# Mutating a minibinder against the peroxide operon regulator

The starting design was a 76-residue minibinder that laid its first strand along a strand of the peroxide operon regulator and rested a helix against the neighboring surface. No binding was measured: every structure and outcome here came from computational prediction.

Target sequence: MAAHELKEALETLKETGVRITPQRHAILEYLVNSMAHPTADDIYKALEGKFPNMSVATVYNNLRVFRESGLVKELTYGDASSRFDFVTSDHYHAICENCGKIVDFHYPGLDEVEQLAAHVTGFKVSHHRLEIYGVCQECSKKENH

Starting binder sequence: GPNYDEVEELLIKIYLRPKGGGIMDIEIQPMFLDKNGKVVDKMIFKYKTKDSSVKNIERMIKASALKFFLMVKANQ

In silico complex, binder last:
């Protein structure tokens, strides 16, 4: 799953004329394999051992390149630093309302919803997301109190 | 009204809340977002059901999304 998504992302970058530097490859690989929505600082700290001369500003610049290529979405919630999510058309999230745990999943039966949006509204919807909120198994055990 | 020229993404939020007695409260919020993740328009649908099967929830999501798309079309 992650290896396939990374390969497709690298092809997208090449098609848009972006060179695949070792830093870009590593940042993109981190995002594809991440189950979190990291900030630029999170990515910098994760990769500083491999790239000691890479600045946080360089990480931001590469994230901007990925965003302009449609591979990454920049998320801003209030005053917090931007978080970055690797974009797939089939990437769905399940979120625990009690503890905030996030589980990634895919459910093929919902893929047609994007096509339905385009058909009914005429919009060029480039992708869709689905977020399911509930209570995870660990928190459910505590609710029996 | 909403500026639909800016729509980039469809986001659907679903809340699943068991209420006891086999009853599930389900809230479904289809929304269109712009390129910055700002909500352009949305609707909120609330259901109560004893059928919490994946197939029934899928049906509810699709039905709610369709109603939202039809409302957006009517407002274009």
């Amino acid at each position: 799953m992650a290896a396939h998504e990374l390969k497709e992302a690298l092809e997208t970058l090449k098609e848009t004329g972006v060179r695949i530097t070792p830093q870009r490859h590593a940042i993109l690989e981190y995002l594809v394999n991440s189950m979190a929505h990291p900030t630029a600082d999170d990515i910098y700290k994760a990769l500083e051992g491999k790239f000691p001369n890479m600045s946080v500003a360089t990480v931001y610049n590469n994230l901007r390149v990925f965003r302009e290529s449609g591979l990454v979405k920049e998320l801003t919630y209030g005053d917090a630093s931007s978080r970055f999510d690797f974009v797939t058309s089939d990437h769905y999230h399940a979120i625990c309302e009690n503890c905030g745990k996030i589980v990634d999943f895919h459910y093929p039966g919902l893929d047609e919803v994007e096509q339905l949006a385009a058909h009914v509204t005429g919009f060029k919807v480039s992708h869709h997301r689905l977020e399911i909120y509930g209570v995870c198994q660990e928190c459910s055990k505590k609710e029996n109190h | 009204g909403p500026n639909y020229d800016e729509v980039e993404e469809l986001l659907i939020k679903i809340y699943l809340r068991p209420k006891g007695g086999g009853i599930m409260d389900i809230e479904i919020q289809p929304m269109f977002l712009d390129k910055n993740g700002k909500v352009v328009d949305k609707m909120i649908f609330k259901y109560k059901t004893k059928d919490s099967s994946v197939k029934n929830i899928e049906r509810m999501i699709k039905a709610s999304a369709l109603k939202f798309f039809l409302m957006v079309k009517a407002n274009q």

Binder residues E8 to L16 formed a ladder of backbone hydrogen bonds with target S126 to Y133. At the end of that strand, binder R17 made a salt bridge with target E97. The binder helix ran from target Y107 and L110 across target V113, L116, A117 and V120, while binder Y4, V7, F32, V72 and Q76 gathered around target F123.

Each step mutated the best design so far. Mutations always refer to the binder, and target residues are identified as such.

## 1. Y15I/R17H/L66W

This step evaluated Y15I/R17H/L66W, and the result was predicted to be a much looser binder than the starting design. Originally, binder Y15 lay against target Y133, binder R17 paired with target E97, and binder L66 touched target L116.

The mutant could not be placed reliably on the target, so its contacts were unknown. Losing an aromatic ring, losing a dependable positive charge or adding bulk to the helix could each have contributed. All three mutations were dropped.

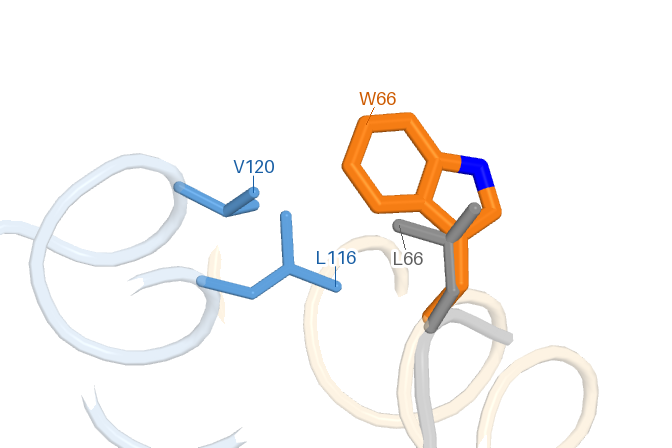
L66W is shown near target L116 and V120, with the old side chain in gray, the new one in orange and target residues in blue. Only one of the repeated predictions is pictured each time, with dashes for its possible hydrogen bonds; a bond that most other predictions lack is treated as absent in the text.

## 2. Y15D

With Y15D, the predicted association with the target deteriorated. Again, no trustworthy arrangement of the complex emerged. Aspartate is short and charged, so it probably could not replace the broad surface that tyrosine offered target Y133, and it may have been repelled by nearby target E97. Tyrosine stayed.

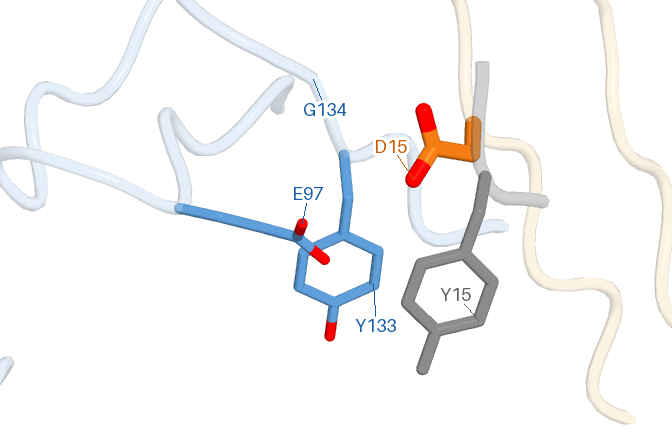
Y15D is shown with target E97, Y133 and G134.

## 3. I12Y

I12Y, placed in the starting design, appeared inconsequential for predicted binding. Isoleucine had engaged the target only through backbone hydrogen bonds to target R129 and E131. Tyrosine kept these and reached target V113 and L130, while binder K62 lost its packing against target E112. The added contacts brought no net benefit, and the mutation was not kept.

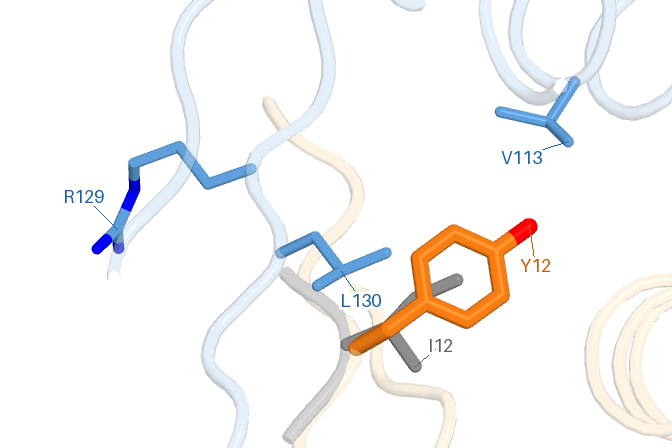
I12Y is shown with target V113, R129 and L130.

## 4. V7W

The V7W variant was expected to bind about as tightly as the starting design. Tryptophan touched target F123, just as valine had. Around it, binder Y4 lost contact with target F123, binder F32 with target T121, and binder E8 gave up a hydrogen bond to target S126. The larger ring may simply have displaced its neighbors, and valine was retained.

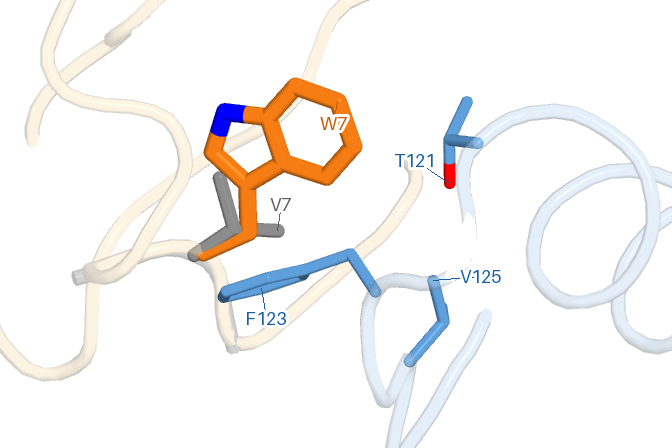
V7W is shown with target T121, F123 and V125.

## 5. L16Y

Applied to the starting design, L16Y disfavored binding in the prediction. Tyrosine preserved the backbone pairing with target Y133 but lost leucine's contact with target I132, and binder K62 came away from target L110. The long, rigid ring probably could not settle against target I132 as a branched aliphatic side chain did. Leucine remained.

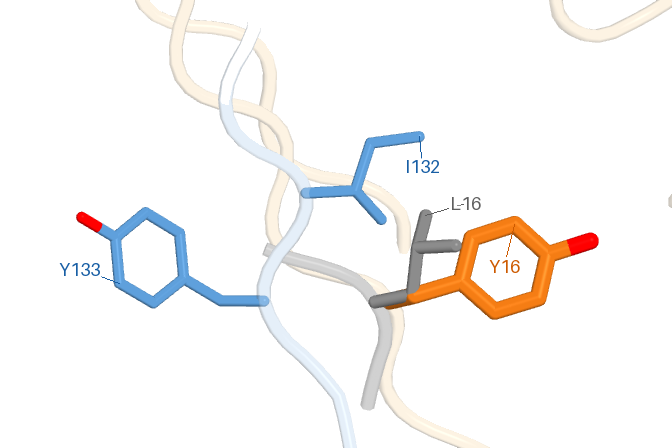
L16Y is shown with target I132 and Y133.

## 6. Q76F

When Q76F was assessed, its computed binding resembled that of the starting design. The terminal glutamine had touched target F123 and hydrogen-bonded to the backbone of target T121. Phenylalanine kept only the former contact. Either the bond mattered little at a chain end or the ring compensated for it. The mutation was set aside.

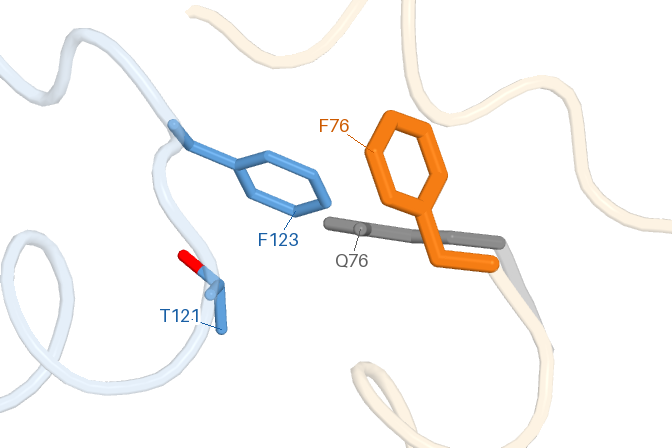
Q76F is shown with target T121 and F123.

## 7. I14L

The next mutation was I14L, which gave a binder predicted to be about as tight as the starting design. Isoleucine had touched target L130 and I132, whereas leucine touched only the latter. Backbone bonds to target E131 and Y133 survived. The position apparently tolerated another aliphatic shape of the same size, but with nothing gained, isoleucine stayed.

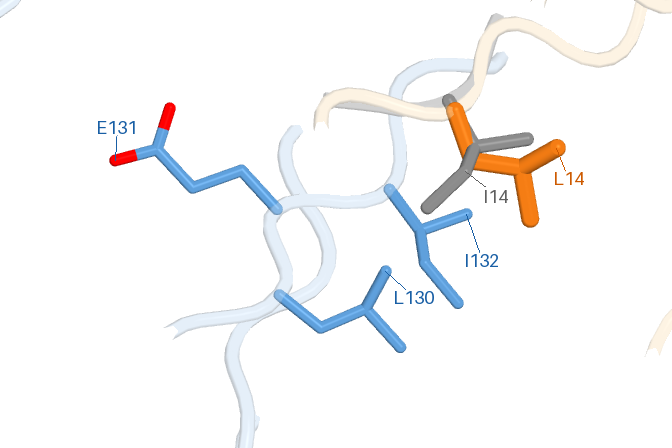
I14L is shown with target L130, E131 and I132.

## 8. I12L

With I12L, the modelled association improved. Leucine maintained the backbone bonds to target R129 and E131 and added a hydrophobic contact with target L130. Elsewhere, binder E8 lost a hydrogen bond to target S126, and binder F69 lost contact with target V113.

Tyrosine had also reached target L130 without benefit, so that contact alone did not explain the gain. The more compact leucine may have fitted the space more comfortably. I12L was carried forward.

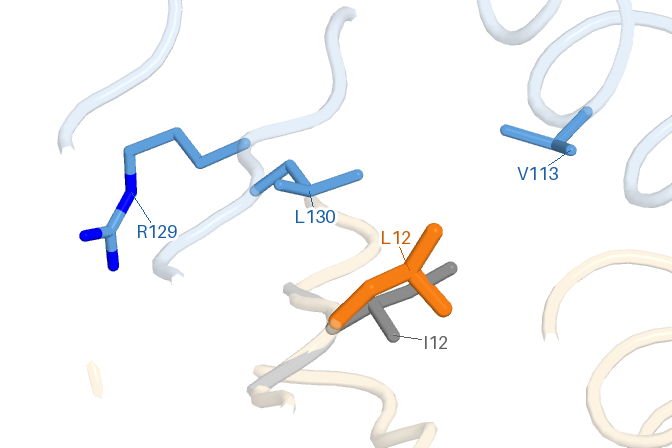
I12L is shown with target V113, R129 and L130.

## 9. Y4R

Y4R, added to the I12L design, appeared favorable to predicted binding. Tyrosine had rested against target F123, and arginine extended this contact to target G122. Binder E8 recovered its hydrogen bond to target S126, although binder Q76 left target F123.

No salt bridge appeared, so the long, flexible side chain may have helped by following the surface of the target loop. Y4R/I12L became the best design so far.

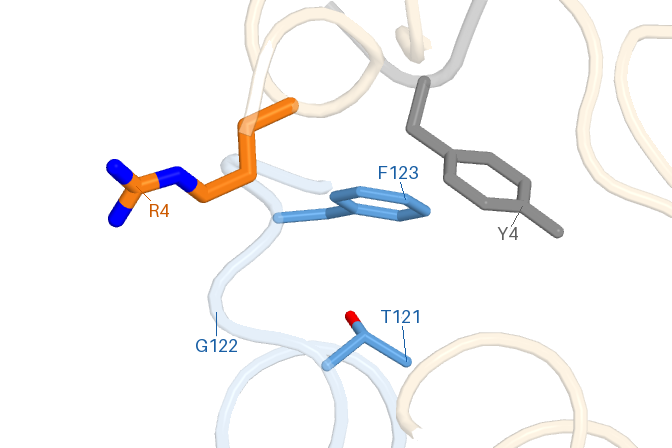
Y4R is shown with target T121, G122 and F123, with the old binder laid onto the new pose.

## 10. I14F

The I14F variant was expected to bind more weakly than the best design so far. In this background isoleucine touched target L130. Phenylalanine touched target I132 instead, and binder L16 lost its own contact with that residue. New contacts from binder K13, F32 and F69 to target E131, V125 and V113, respectively, did not compensate.

Leucine at position 14 had left target L130 without penalty, so crowding by the ring was the likelier cause. The mutation was discarded.

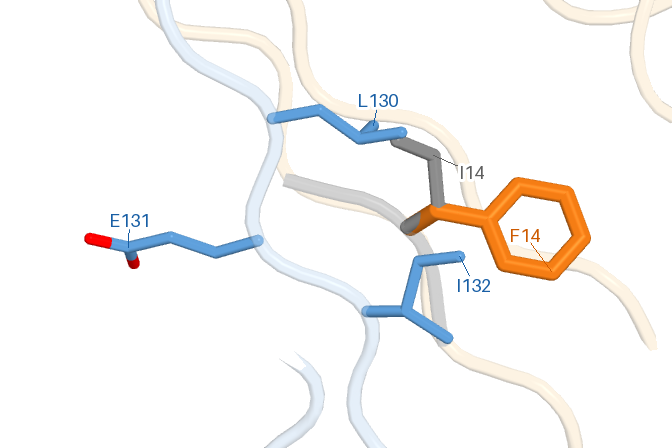
I14F is shown with target L130, E131 and I132, with the old binder superposed on the new pose.

## 11. L70I

Applied to the best design so far, L70I was neutral for computed binding. Leucine had leaned on target V120, which isoleucine only grazed. Binder K73 also lost contact with target V120, and binder E8 lost a hydrogen bond to target S126. These contacts evidently carried little weight here, and leucine was kept.

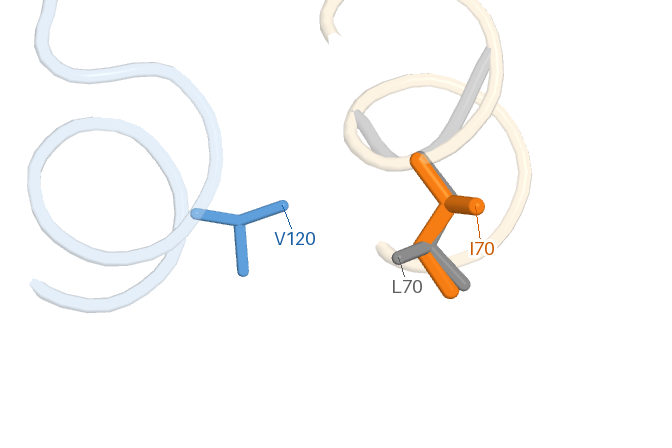
L70I is shown with target V120, with the old binder overlaid on the new pose.

## 12. I14H

On assessment, I14H fell far below the best design so far in predicted binding. Histidine kept the backbone bonds and the contact with target L130, and it also touched target I132 and hydrogen-bonded to target Y107. However, binder E58 lost both its hydrogen bond and its packing with target Y107, and binder E9 lost its bond to target H127.

A polar ring was probably costly among these hydrophobic side chains, and it may have competed with binder E58. Together, the variants suggested that position 14 suited aliphatic residues better than rings. Isoleucine stayed.

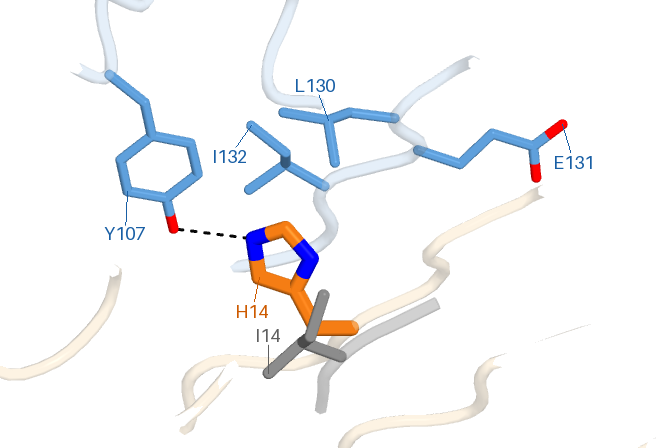
I14H is shown with target Y107, L130, E131 and I132.

## 13. E58K

Here E58K was evaluated, and the resulting binder was predicted to be far looser than the best design so far. Glutamate had hydrogen-bonded to target Y107 and touched target Y107, G109 and L110. Lysine still lay against target Y107 and L110 but bonded to the backbone of target P108 instead. Binder I61 lost target L110, while binder V54 gained a backbone hydrogen bond to target Y107.

Lysine cannot accept a hydrogen bond as glutamate does, which may explain the loss. As with I14H, a large predicted drop accompanied disruption of the bond between binder position 58 and target Y107. Glutamate was retained.

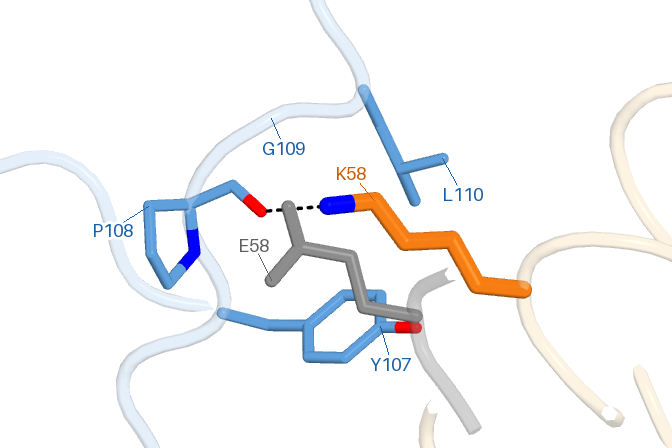
E58K is shown with target Y107, P108, G109 and L110.

## 14. L12I/I61L/A65I

With L12I/I61L/A65I, the computed association improved. Position 12 returned to isoleucine and kept its backbone bonds and its contact with target L130. Binder I61 had rested on target L110, whereas L61 only brushed target Y107, L110 and L130. Binder A65 had made no lasting contact, but I65 now met target L110.

Binder F32 and F69 gained target V125 and V113, respectively, while binder V54 left target Y107. Binder K62 lost target L110 and traded its hydrogen bond to target G109 for simple packing. The helix may have filled the hydrophobic space better, but no single mutation could be credited. All three were carried forward.

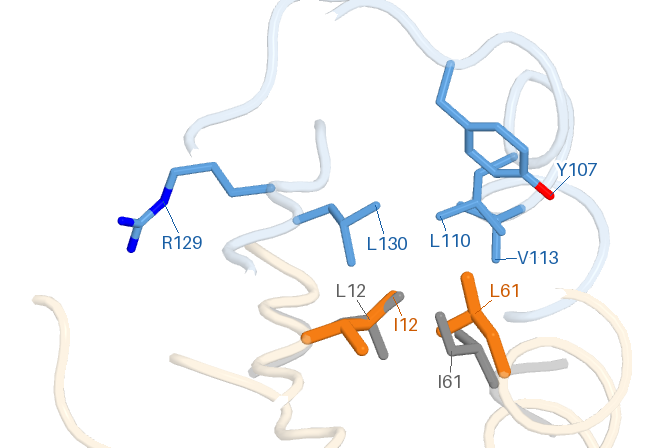
L12I and I61L are shown with target Y107, L110, V113, R129 and L130.

## 15. L10W

L10W, placed in the best design so far, appeared unfavorable to predicted binding. Leucine had nestled against target V113 and H128. Tryptophan kept target H128 but left target V113, reaching target V125 and hydrogen-bonding to target E114.

The start of the strand rearranged: binder D5 and V7 paired with the backbone of target K124, while binder E8 lost its backbone pairing with target S126 and binder R4 left target F123. Tryptophan was probably too large for this site, and it was dropped.

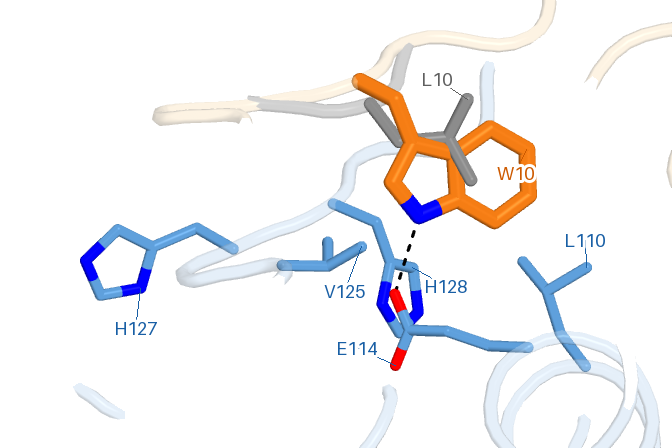
L10W is shown with target L110, E114, V125, H127 and H128, with the old binder laid onto the new pose.

## 16. Y15F/L61V/I65L

The Y15F/L61V/I65L variant was expected to bind more weakly than the best design so far. Binder Y15 had by now been touching both target E97 and Y133, but phenylalanine, lacking the hydroxyl, kept only target Y133. V61 made no persistent contact, and L65 merely skimmed target L110 and V113.

Binder K62 regained its hydrogen bond to target G109, while binder E8 lost one to target S126. Thinner packing was a plausible cause, although the mutations could not be separated. None was kept.

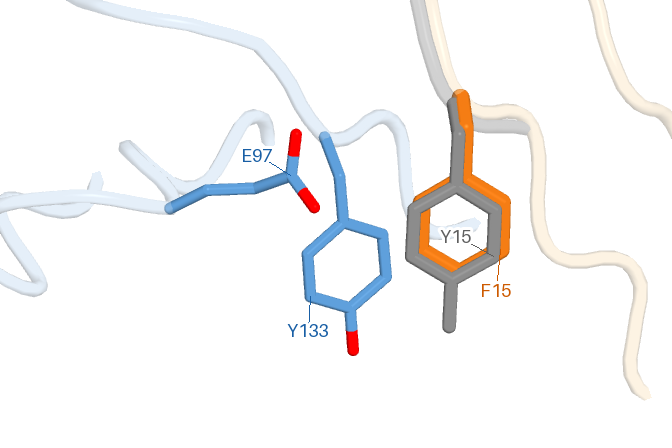
Y15F is shown with target E97 and Y133.

## 17. E8D

Applied to the best design so far, E8D left predicted binding about the same. The shorter aspartate lost glutamate's contact with target H127 but preserved both backbone pairing and side-chain hydrogen bonding with target S126. Either acid seemed to serve, and glutamate stayed.

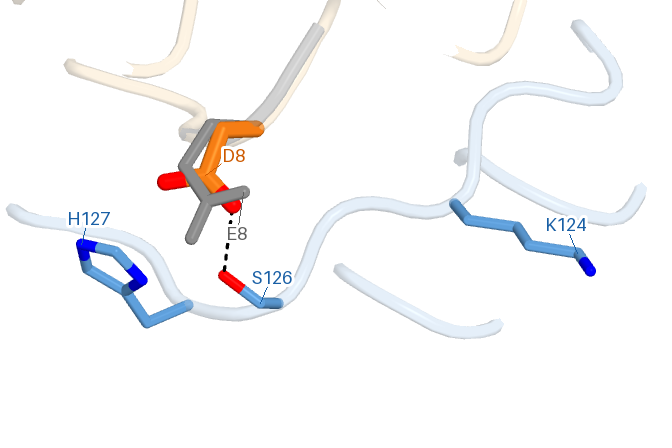
E8D is shown with target K124, S126 and H127.

## The final design and what the target wants

The best design overall came from step 14 and was predicted to bind far better than the start, with a confidently modelled interface. Because position 12 had reverted, its net mutations were Y4R/I61L/A65I.

Final binder sequence: GPNRDEVEELLIKIYLRPKGGGIMDIEIQPMFLDKNGKVVDKMIFKYKTKDSSVKNIERMLKASILKFFLMVKANQ

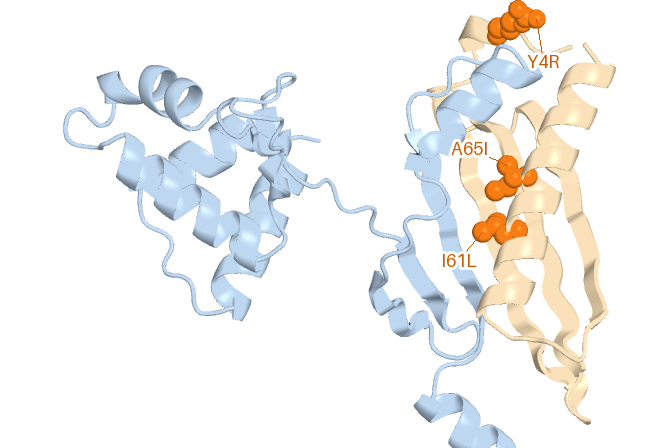
The final complex is shown with the target in pale blue, the binder in pale orange and the side chains that differ from the start as orange spheres.

The predictions favor a binder strand paired with target S126 to Y133, with branched aliphatic side chains at binder positions 10, 12, 14 and 16 facing target V113, L130 and I132. On the strand's other face, they favor tyrosine at position 15 against target Y133 and E97. Binder R17 kept its salt bridge with target E97, but was never tested alone.

On the helix, the predictions favor glutamate at position 58 for bonding to target Y107, and L61 with I65, as tested together, near target L110. Binder F32 and F69 covered the target's hydrophobic helix, although neither was varied. Arginine at position 4 was preferred beside target G122 and F123, while the mutations tried at positions 7, 8, 70 and 76 made little difference.

The predictions argue against tryptophan at binder position 10, rings at 14 and 16, aspartate at 15 and lysine at 58. They favor side chains that fit the existing interface over those that add contacts by displacing their neighbors.